The target was the bacterial addiction module toxin RelE: MDEGRTRAVTPAWAVEFHEDSDADCPVRDFLDALDRRRAKIVAVIGLLAERGPTLPFPYSSHVRGKVRELRAHYGKERYRVLYFAAPDGVFVLLHALRKSSSEIPEGDVRIAEGRMKRYLEQREGG

The starting binder was a nanobody, numbered here sequentially along its chain: QVQLQESGGGLVQAGGSLRLSCAASGSITNDNLAGWYRQAPGKQREFVAISLLGATHYAGSVKGRFTISRDNAKNTVYLQMNSLEPEDTAVYYCNVNIERRPYWGQGTQVTVSA

Predicted complex (target, then binder):
Amino acid sequence: MDEGRTRAVTPAWAVEFHEDSDADCPVRDFLDALDRRRAKIVAVIGLLAERGPTLPFPYSSHVRGKVRELRAHYGKERYRVLYFAAPDGVFVLLHALRKSSSEIPEGDVRIAEGRMKRYLEQREGG
Amino acid sequence: QVQLQESGGGLVQAGGSLRLSCAASGSITNDNLAGWYRQAPGKQREFVAISLLGATHYAGSVKGRFTISRDNAKNTVYLQMNSLEPEDTAVYYCNVNIERRPYWGQGTQVTVSA
């Protein structure tokens, strides 16, 4: 009854996009549409890869369940990338949005949760 | 199935330079998230650099000394390493996300002597 005592070695901090198919990669598509602004978002993705799960506010914060947000800005524009830490030590980028209110809309959170479920199902099909 | 093959490692004196290559057996473009990681003996693998859609980010310890780049015509990602220090000694791994999967190479050893 003591299997939970060992601290796990932290896995490698790879980052990947969730894709529902080869042509359906929503975070990549969002970034592609942003032109020069995407550099700010790629920087925070890099910080996630560099710092791993301990990436602190204001760069990352909790959203719901396993879903977290990466936080970036370009001037007054606020951007969020919803992600989770997958069991194999990879951060999976699920959904991106430009935030227009103080909270992430419920619909965006549900989109991210659905993609997380599909991501985990896809890995069993490999 | 995509395979990644790192090369370009070796032994170099401090202050020297090396260029690592990561050749993919399949097509890659700027849309594919690519990165370099490294692992020194007895330590956890750590982040070095990423590249995505023309933007890059580097670990603080290598910023200004290392440059990630690509040659998409050759399906290859590079890491130019300048001003090498003994603390850069590690096995270097590339990682590229292709067709809904992360791929990793087997690594290339870099050893920087004082």

The site on RelE joined a strand, Ala14 to Phe17, with helical surfaces spanning Arg28 to Asp32 and Arg38 to Glu50. The binder's CDR2 lay against the helices, while CDR1 and CDR3 reached the strand. All structures and effects described here were computed, not measured. Each mutant was compared with the parent sequence, meaning the best design up to that point.

The first mutant, Y58T, replaced a CDR2 tyrosine that only grazed the target's Glu50. It was predicted to engage RelE about as strongly as the parent sequence, which was retained. Thr58 made no lasting contact, suggesting that the ring had contributed little.

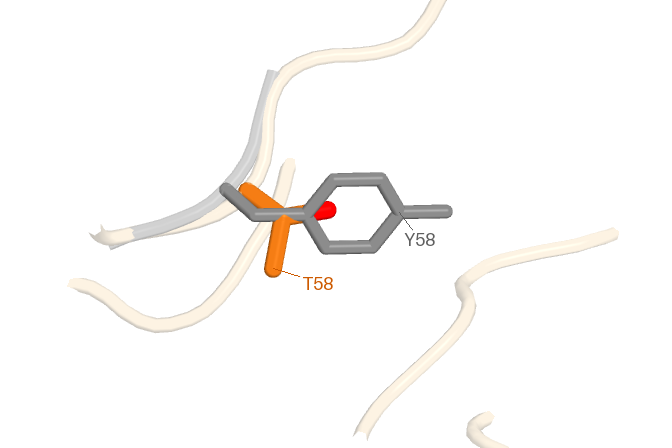
Y58T, with the old binder overlaid on the new pose and the old side chain gray and the new orange; target residues, blue in these close-ups, are too distant to appear. Each close-up shows one of several predicted models, with close polar atoms joined by dashes; the discussion ignores those that don't recur across predictions.

L53F and E99R were introduced together. In CDR2, Leu53 had rested on the target's Leu31 and Arg38, while Glu99 in CDR3 brushed the target's Glu19. Predicted affinity improved greatly, and this mutant became the parent sequence. Phe53 extended the contact to RelE's Arg28 and Asp32, and Arg99 formed a salt bridge with its Asp22. Broader packing and a charge better suited to an acidic surface were both plausible causes, but their shares could not be separated.

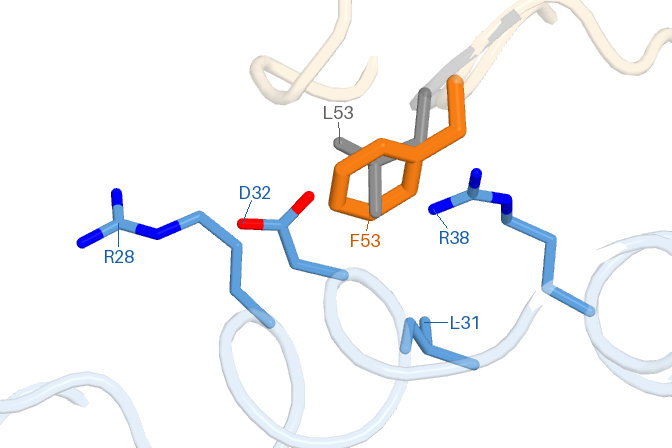
L53F among the target's Arg28, Leu31, Asp32 and Arg38.

R101Y removed a CDR3 arginine that lay near a like charge, the target's Arg123. Computed affinity decreased sharply, and the substitution was discarded. Tyr101 scarcely reached RelE's Glu16, and the binder lost the Arg99 salt bridge, the packing of Pro102 on Glu16 and a backbone hydrogen bond from Gly60 to the target's Glu50. The ring may have unsettled the loop, outweighing any relief of repulsion.

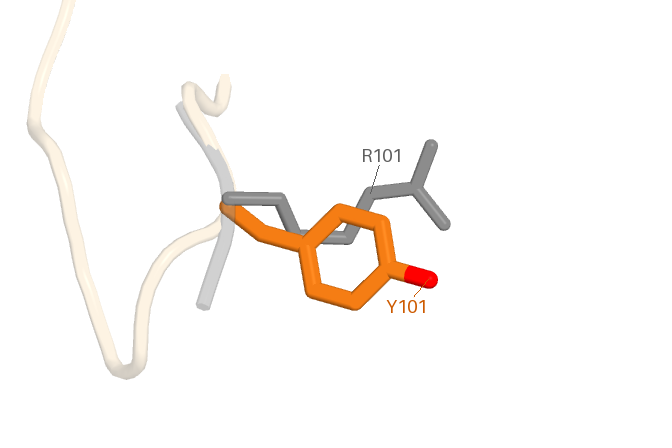
R101Y, with the old binder overlaid on the new pose and no target residue near enough to draw.

The next mutant combined R99K, at the salt bridge to the target's Asp22, with R101I, near its Arg123. The binder was now expected to bind less readily, so both arginines stayed. Lys99 only skimmed RelE's Glu19 and Asp22, Ile101 found no steady partner, and the binder's Pro102 again left Glu16. Lysine preserved the charge but not the bridge, although either substitution could have caused the decline.

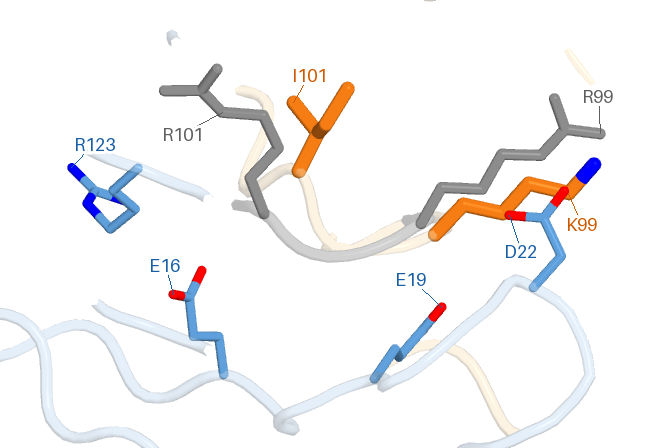
R99K and R101I with the target's Glu16, Glu19, Asp22 and Arg123.

L52I altered a CDR2 leucine seated on the target's Phe17 and Val42, and N95G removed a CDR3 side chain in marginal contact with its Ala14. In the model, the pair left the binder far worse at binding and was rejected. The complex could not be placed with confidence, so contacts offered no explanation. Glycine might have loosened the base of CDR3, but its effect was not isolated.

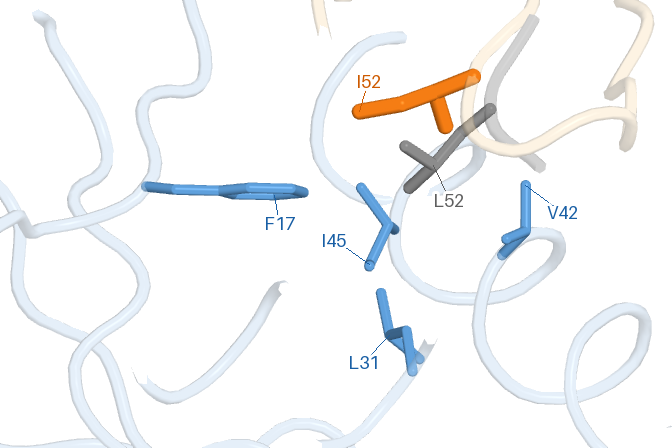
L52I with the target's Phe17, Leu31, Val42 and Ile45.

L33I exchanged a CDR1 leucine, which touched the target's Val15, for its isomer. The mutant was predicted to engage RelE more strongly and became the parent sequence. Ile33 covered Val15, Glu16 and Phe17 of the target strand, though the binder's Ile50 withdrew from the target's Ile45 and Gly46. With size and hydrophobicity essentially unchanged, the gain probably came from shape: branching nearer the backbone appeared to fit the strand better.

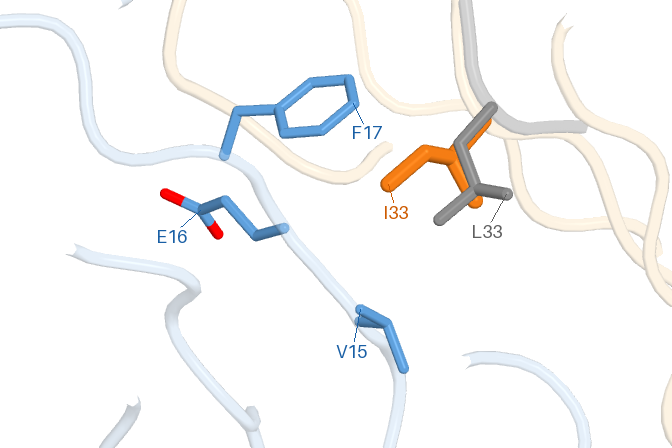
L33I against the target's Val15, Glu16 and Phe17.

R100N shortened a CDR3 residue that packed on the target's Glu19 and Ser21 and shared a backbone hydrogen bond with Glu19. The substitution left computed affinity about as it was and was not adopted. Asn100 lay against RelE's Phe17 and Glu19, apparently trading one set of contacts for a comparable one without needing a positive charge.

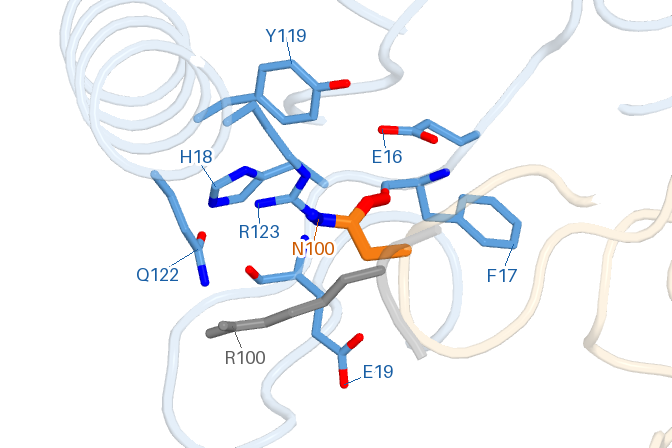
R100N with the target's Glu16 to Glu19, Tyr119, Gln122 and Arg123.

D31Y was paired with F53Y. The binder's Asp31, in CDR1, had formed a salt bridge with the target's Arg28, and Phe53 filled the neighboring helical patch. Predicted affinity decreased, and neither was kept. Tyr31 packed on RelE's Arg28 and Asp32, while Tyr53 hydrogen-bonded to Asp32 and the Arg28 backbone. These bonds may not have repaid the loss of an ion pair or the cost of stripping water from a hydroxyl.

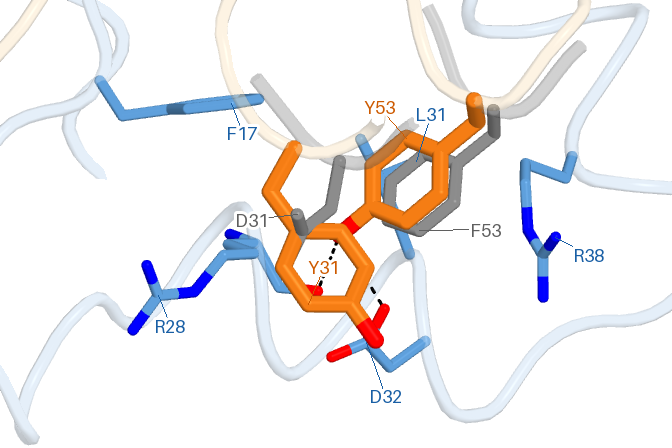
F53Y and D31Y with the target's Phe17, Arg28, Leu31, Asp32 and Arg38.

F53Q removed the ring from that same patch, and R101Y accompanied it at a position then without a steady target contact. This mutant was expected to bind much less readily and was dropped. Gln53 hydrogen-bonded to RelE's Asp32 and, through the backbone, Arg38, but gave up the ring's packing; Tyr101 merely brushed Glu16 and Arg123. Since R101Y alone had been very damaging in an earlier parent sequence, the glutamine's cost remained uncertain.

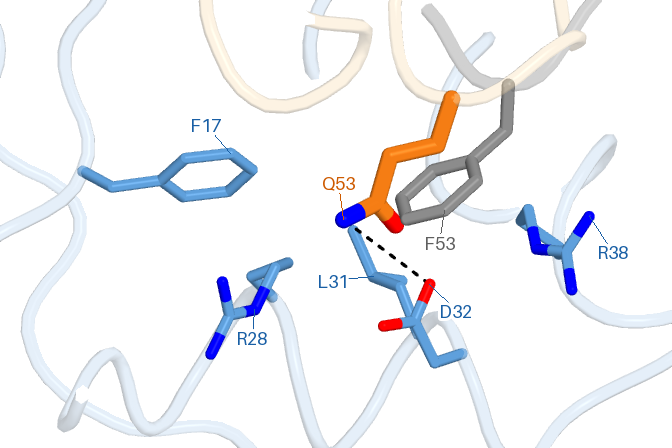
F53Q with the target's Phe17, Arg28, Leu31, Asp32 and Arg38.

N97I replaced a CDR3 asparagine that hydrogen-bonded to the backbone of the target's Val15 and packed on its Glu16. In the model it appeared to make a poorer binder, and the asparagine stayed. Ile97 kept the packing, but its hydrocarbon side chain could not supply the hydrogen bond. The strand's exposed backbone seemed to need a polar partner, and new contacts by the binder's Arg99 and Arg100 did not compensate.

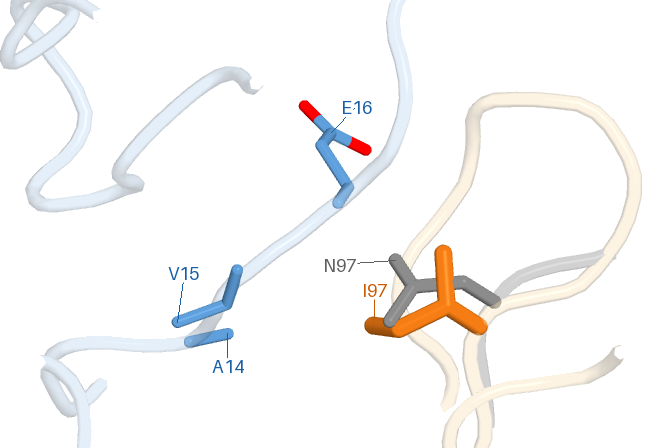
N97I beside the target's Ala14, Val15 and Glu16.

I33T and R99Y changed, respectively, the isoleucine spanning the target strand and an arginine that by now only grazed the target's Glu19. The mutant was predicted to engage RelE far less strongly and was set aside. Thr33 hardly touched Val15, Tyr99 held no contact, and the binder's Phe53 slipped off the target's Arg28. Threonine is branched like isoleucine but probably too small and polar for this surface, though R99Y may have shared the blame.

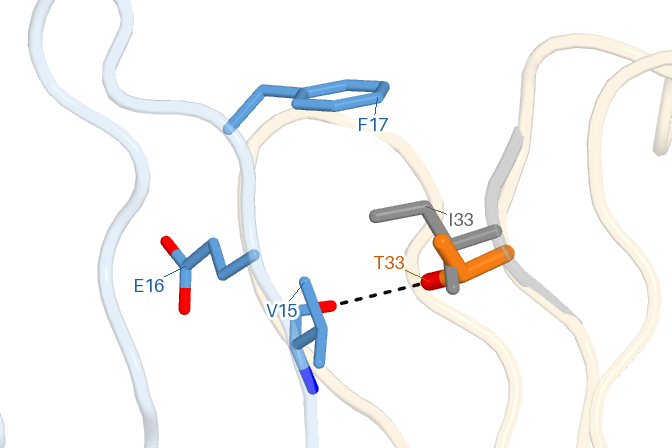
I33T against the target's Val15, Glu16 and Phe17.

H57Y was combined with N97S. In CDR2, His57 had packed on the target's Gly46 and Leu47 and hydrogen-bonded to its Glu50; Asn97 held the backbone of the target's Val15. The pair improved predicted affinity and entered the parent sequence. Tyr57 kept the hydrogen bond and spread its packing to RelE's Ala43 and Glu50, while Ser97 reproduced the asparagine's contacts. Small alanine and glycine residues leave a flat helical face that could suit a larger ring, although neither substitution was tested alone.

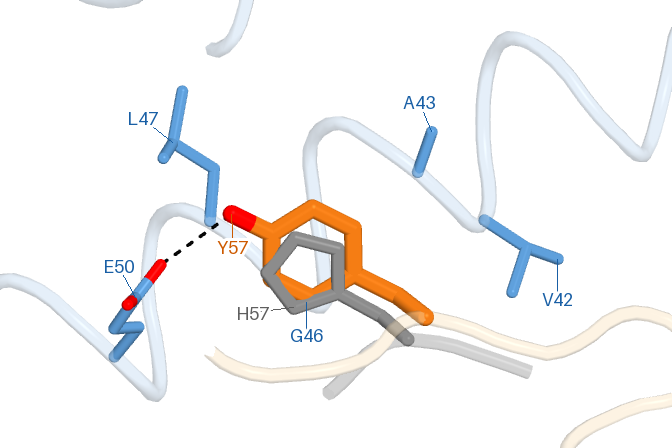
H57Y with the target's Val42, Ala43, Gly46, Leu47 and Glu50.

F53Y and Y57W enlarged both CDR2 rings, which lay on the target's Arg28 and Ala43 helices, respectively. Computed affinity decreased steeply, and the parent sequence stood. Tyr53 again made its polar contacts, and Trp57 still hydrogen-bonded to RelE's Glu50 but no longer packed on it. The binder's Asp31 also came near the like charge of the target's Asp32. That repulsion might have contributed, but the contacts did not fully explain so large a loss.

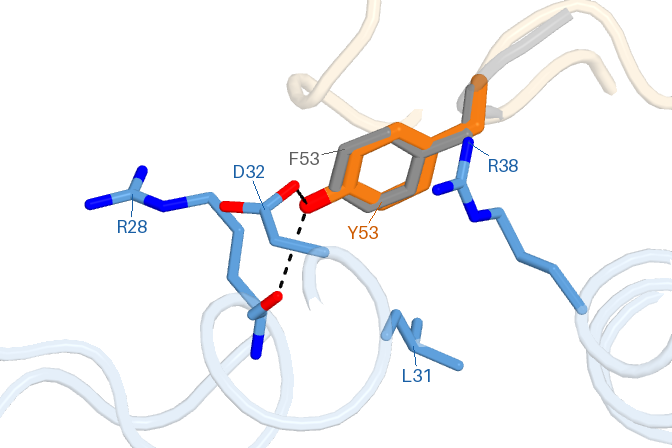
F53Y among the target's Arg28, Leu31, Asp32 and Arg38.

D31T neutralized the salt-bridge partner of the target's Arg28, while I33L restored the original residue over the target strand. The binder was expected to bind less readily, and both were rejected. Thr31 touched Arg28 without an ion pair, and Leu33 reached only Val15, as the binder's Ile50 regained its helical contacts. This mirrored the L33I result, leaving the separate cost of D31T unknown.

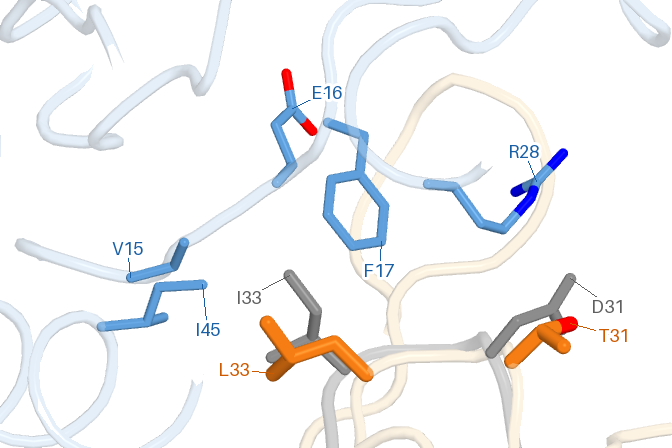
I33L and D31T with the target's Val15, Glu16, Phe17, Arg28 and Ile45.

F53N and Y57A stripped both CDR2 rings from their helical seats around the target's Leu31 and Gly46. In the model the binder appeared worse at binding, so the rings stayed. Asn53 hydrogen-bonded to RelE's Arg28, Asp32 and Arg38 but packed only on Leu31, and Ala57 touched only Val42, losing the bond to Glu50. Added polar bonds apparently could not replace the lost aromatic surface.

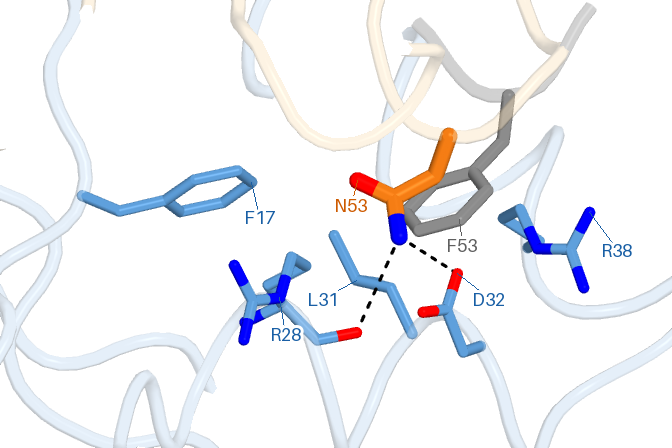
F53N with the target's Phe17, Arg28, Leu31, Asp32 and Arg38.

L52V trimmed the leucine resting on the target's Phe17 and Val42. The mutant was predicted to engage RelE about as strongly as the parent sequence, which was retained. Val52 kept both contacts, suggesting that a smaller hydrophobic group sufficed. Because valine branches as isoleucine does, branching alone was an unlikely cause of the earlier result with L52I and N95G.

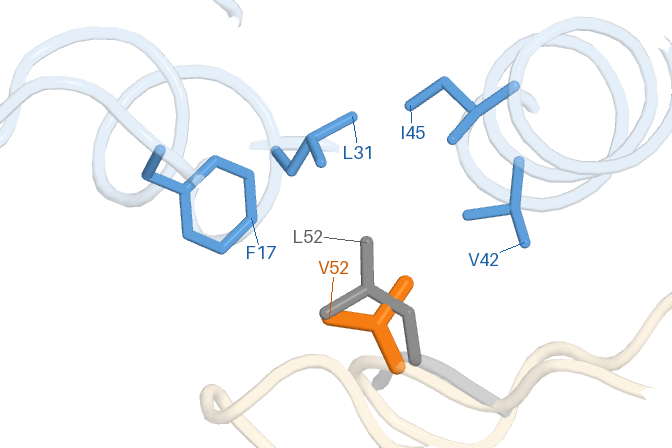
L52V with the target's Phe17, Leu31, Val42 and Ile45.

R101N replaced an arginine now linked to the target's Glu16 by a backbone hydrogen bond. It left predicted affinity essentially unchanged and was not carried forward. Asn101 made only glancing contact with Glu16. Taken with the tyrosine and isoleucine mutants, this suggested that the position needed no charge but preferred a hydrophilic side chain to a bulky, less polar one.

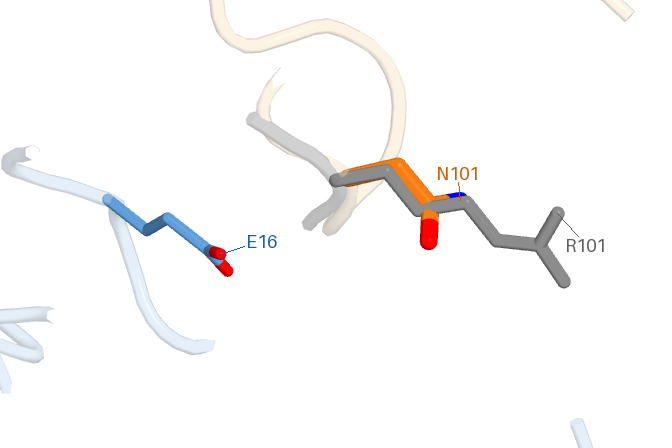
R101N beside the target's Glu16.

The best design carried L33I, L53F, H57Y, N97S and E99R. Its interface was confidently modelled, and it was predicted to bind far better than the starting nanobody: QVQLQESGGGLVQAGGSLRLSCAASGSITNDNIAGWYRQAPGKQREFVAISLFGATYYAGSVKGRFTISRDNAKNTVYLQMNSLEPEDTAVYYCNVSIRRRPYWGQGTQVTVSA

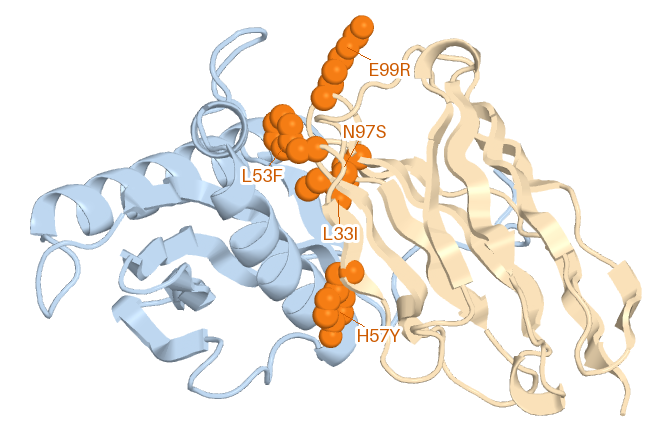
The final complex, with RelE pale blue, the binder pale orange and the side chains that differ from the start as orange spheres.

Along RelE's strand, the predictions favored isoleucine at binder position 33 to cover Val15 to Phe17, a small polar residue at 97 to bond with the Val15 backbone, and leucine or valine at 52 against Phe17 and Val42. On the helices, they favored phenylalanine at binder position 53 over the target's Leu31, tyrosine at 57 reaching its Glu50, and aspartate at 31 opposite its Arg28, though that evidence came from paired substitutions. Arginine was the preferred residue at binder position 99, also in pairs only, and its salt bridge did not persist. Binder positions 58 and 100 each tolerated a smaller residue.

The clearest substitutions to avoid were isoleucine at binder position 97 and tyrosine at 101. Mutants with a polar residue at 33 or 53, tryptophan or alanine at 57, or L52I together with N95G were also disfavored. Overall, the predictions favored close-fitting hydrophobic and aromatic side chains that preserved the hydrogen bonds to RelE's strand and Glu50.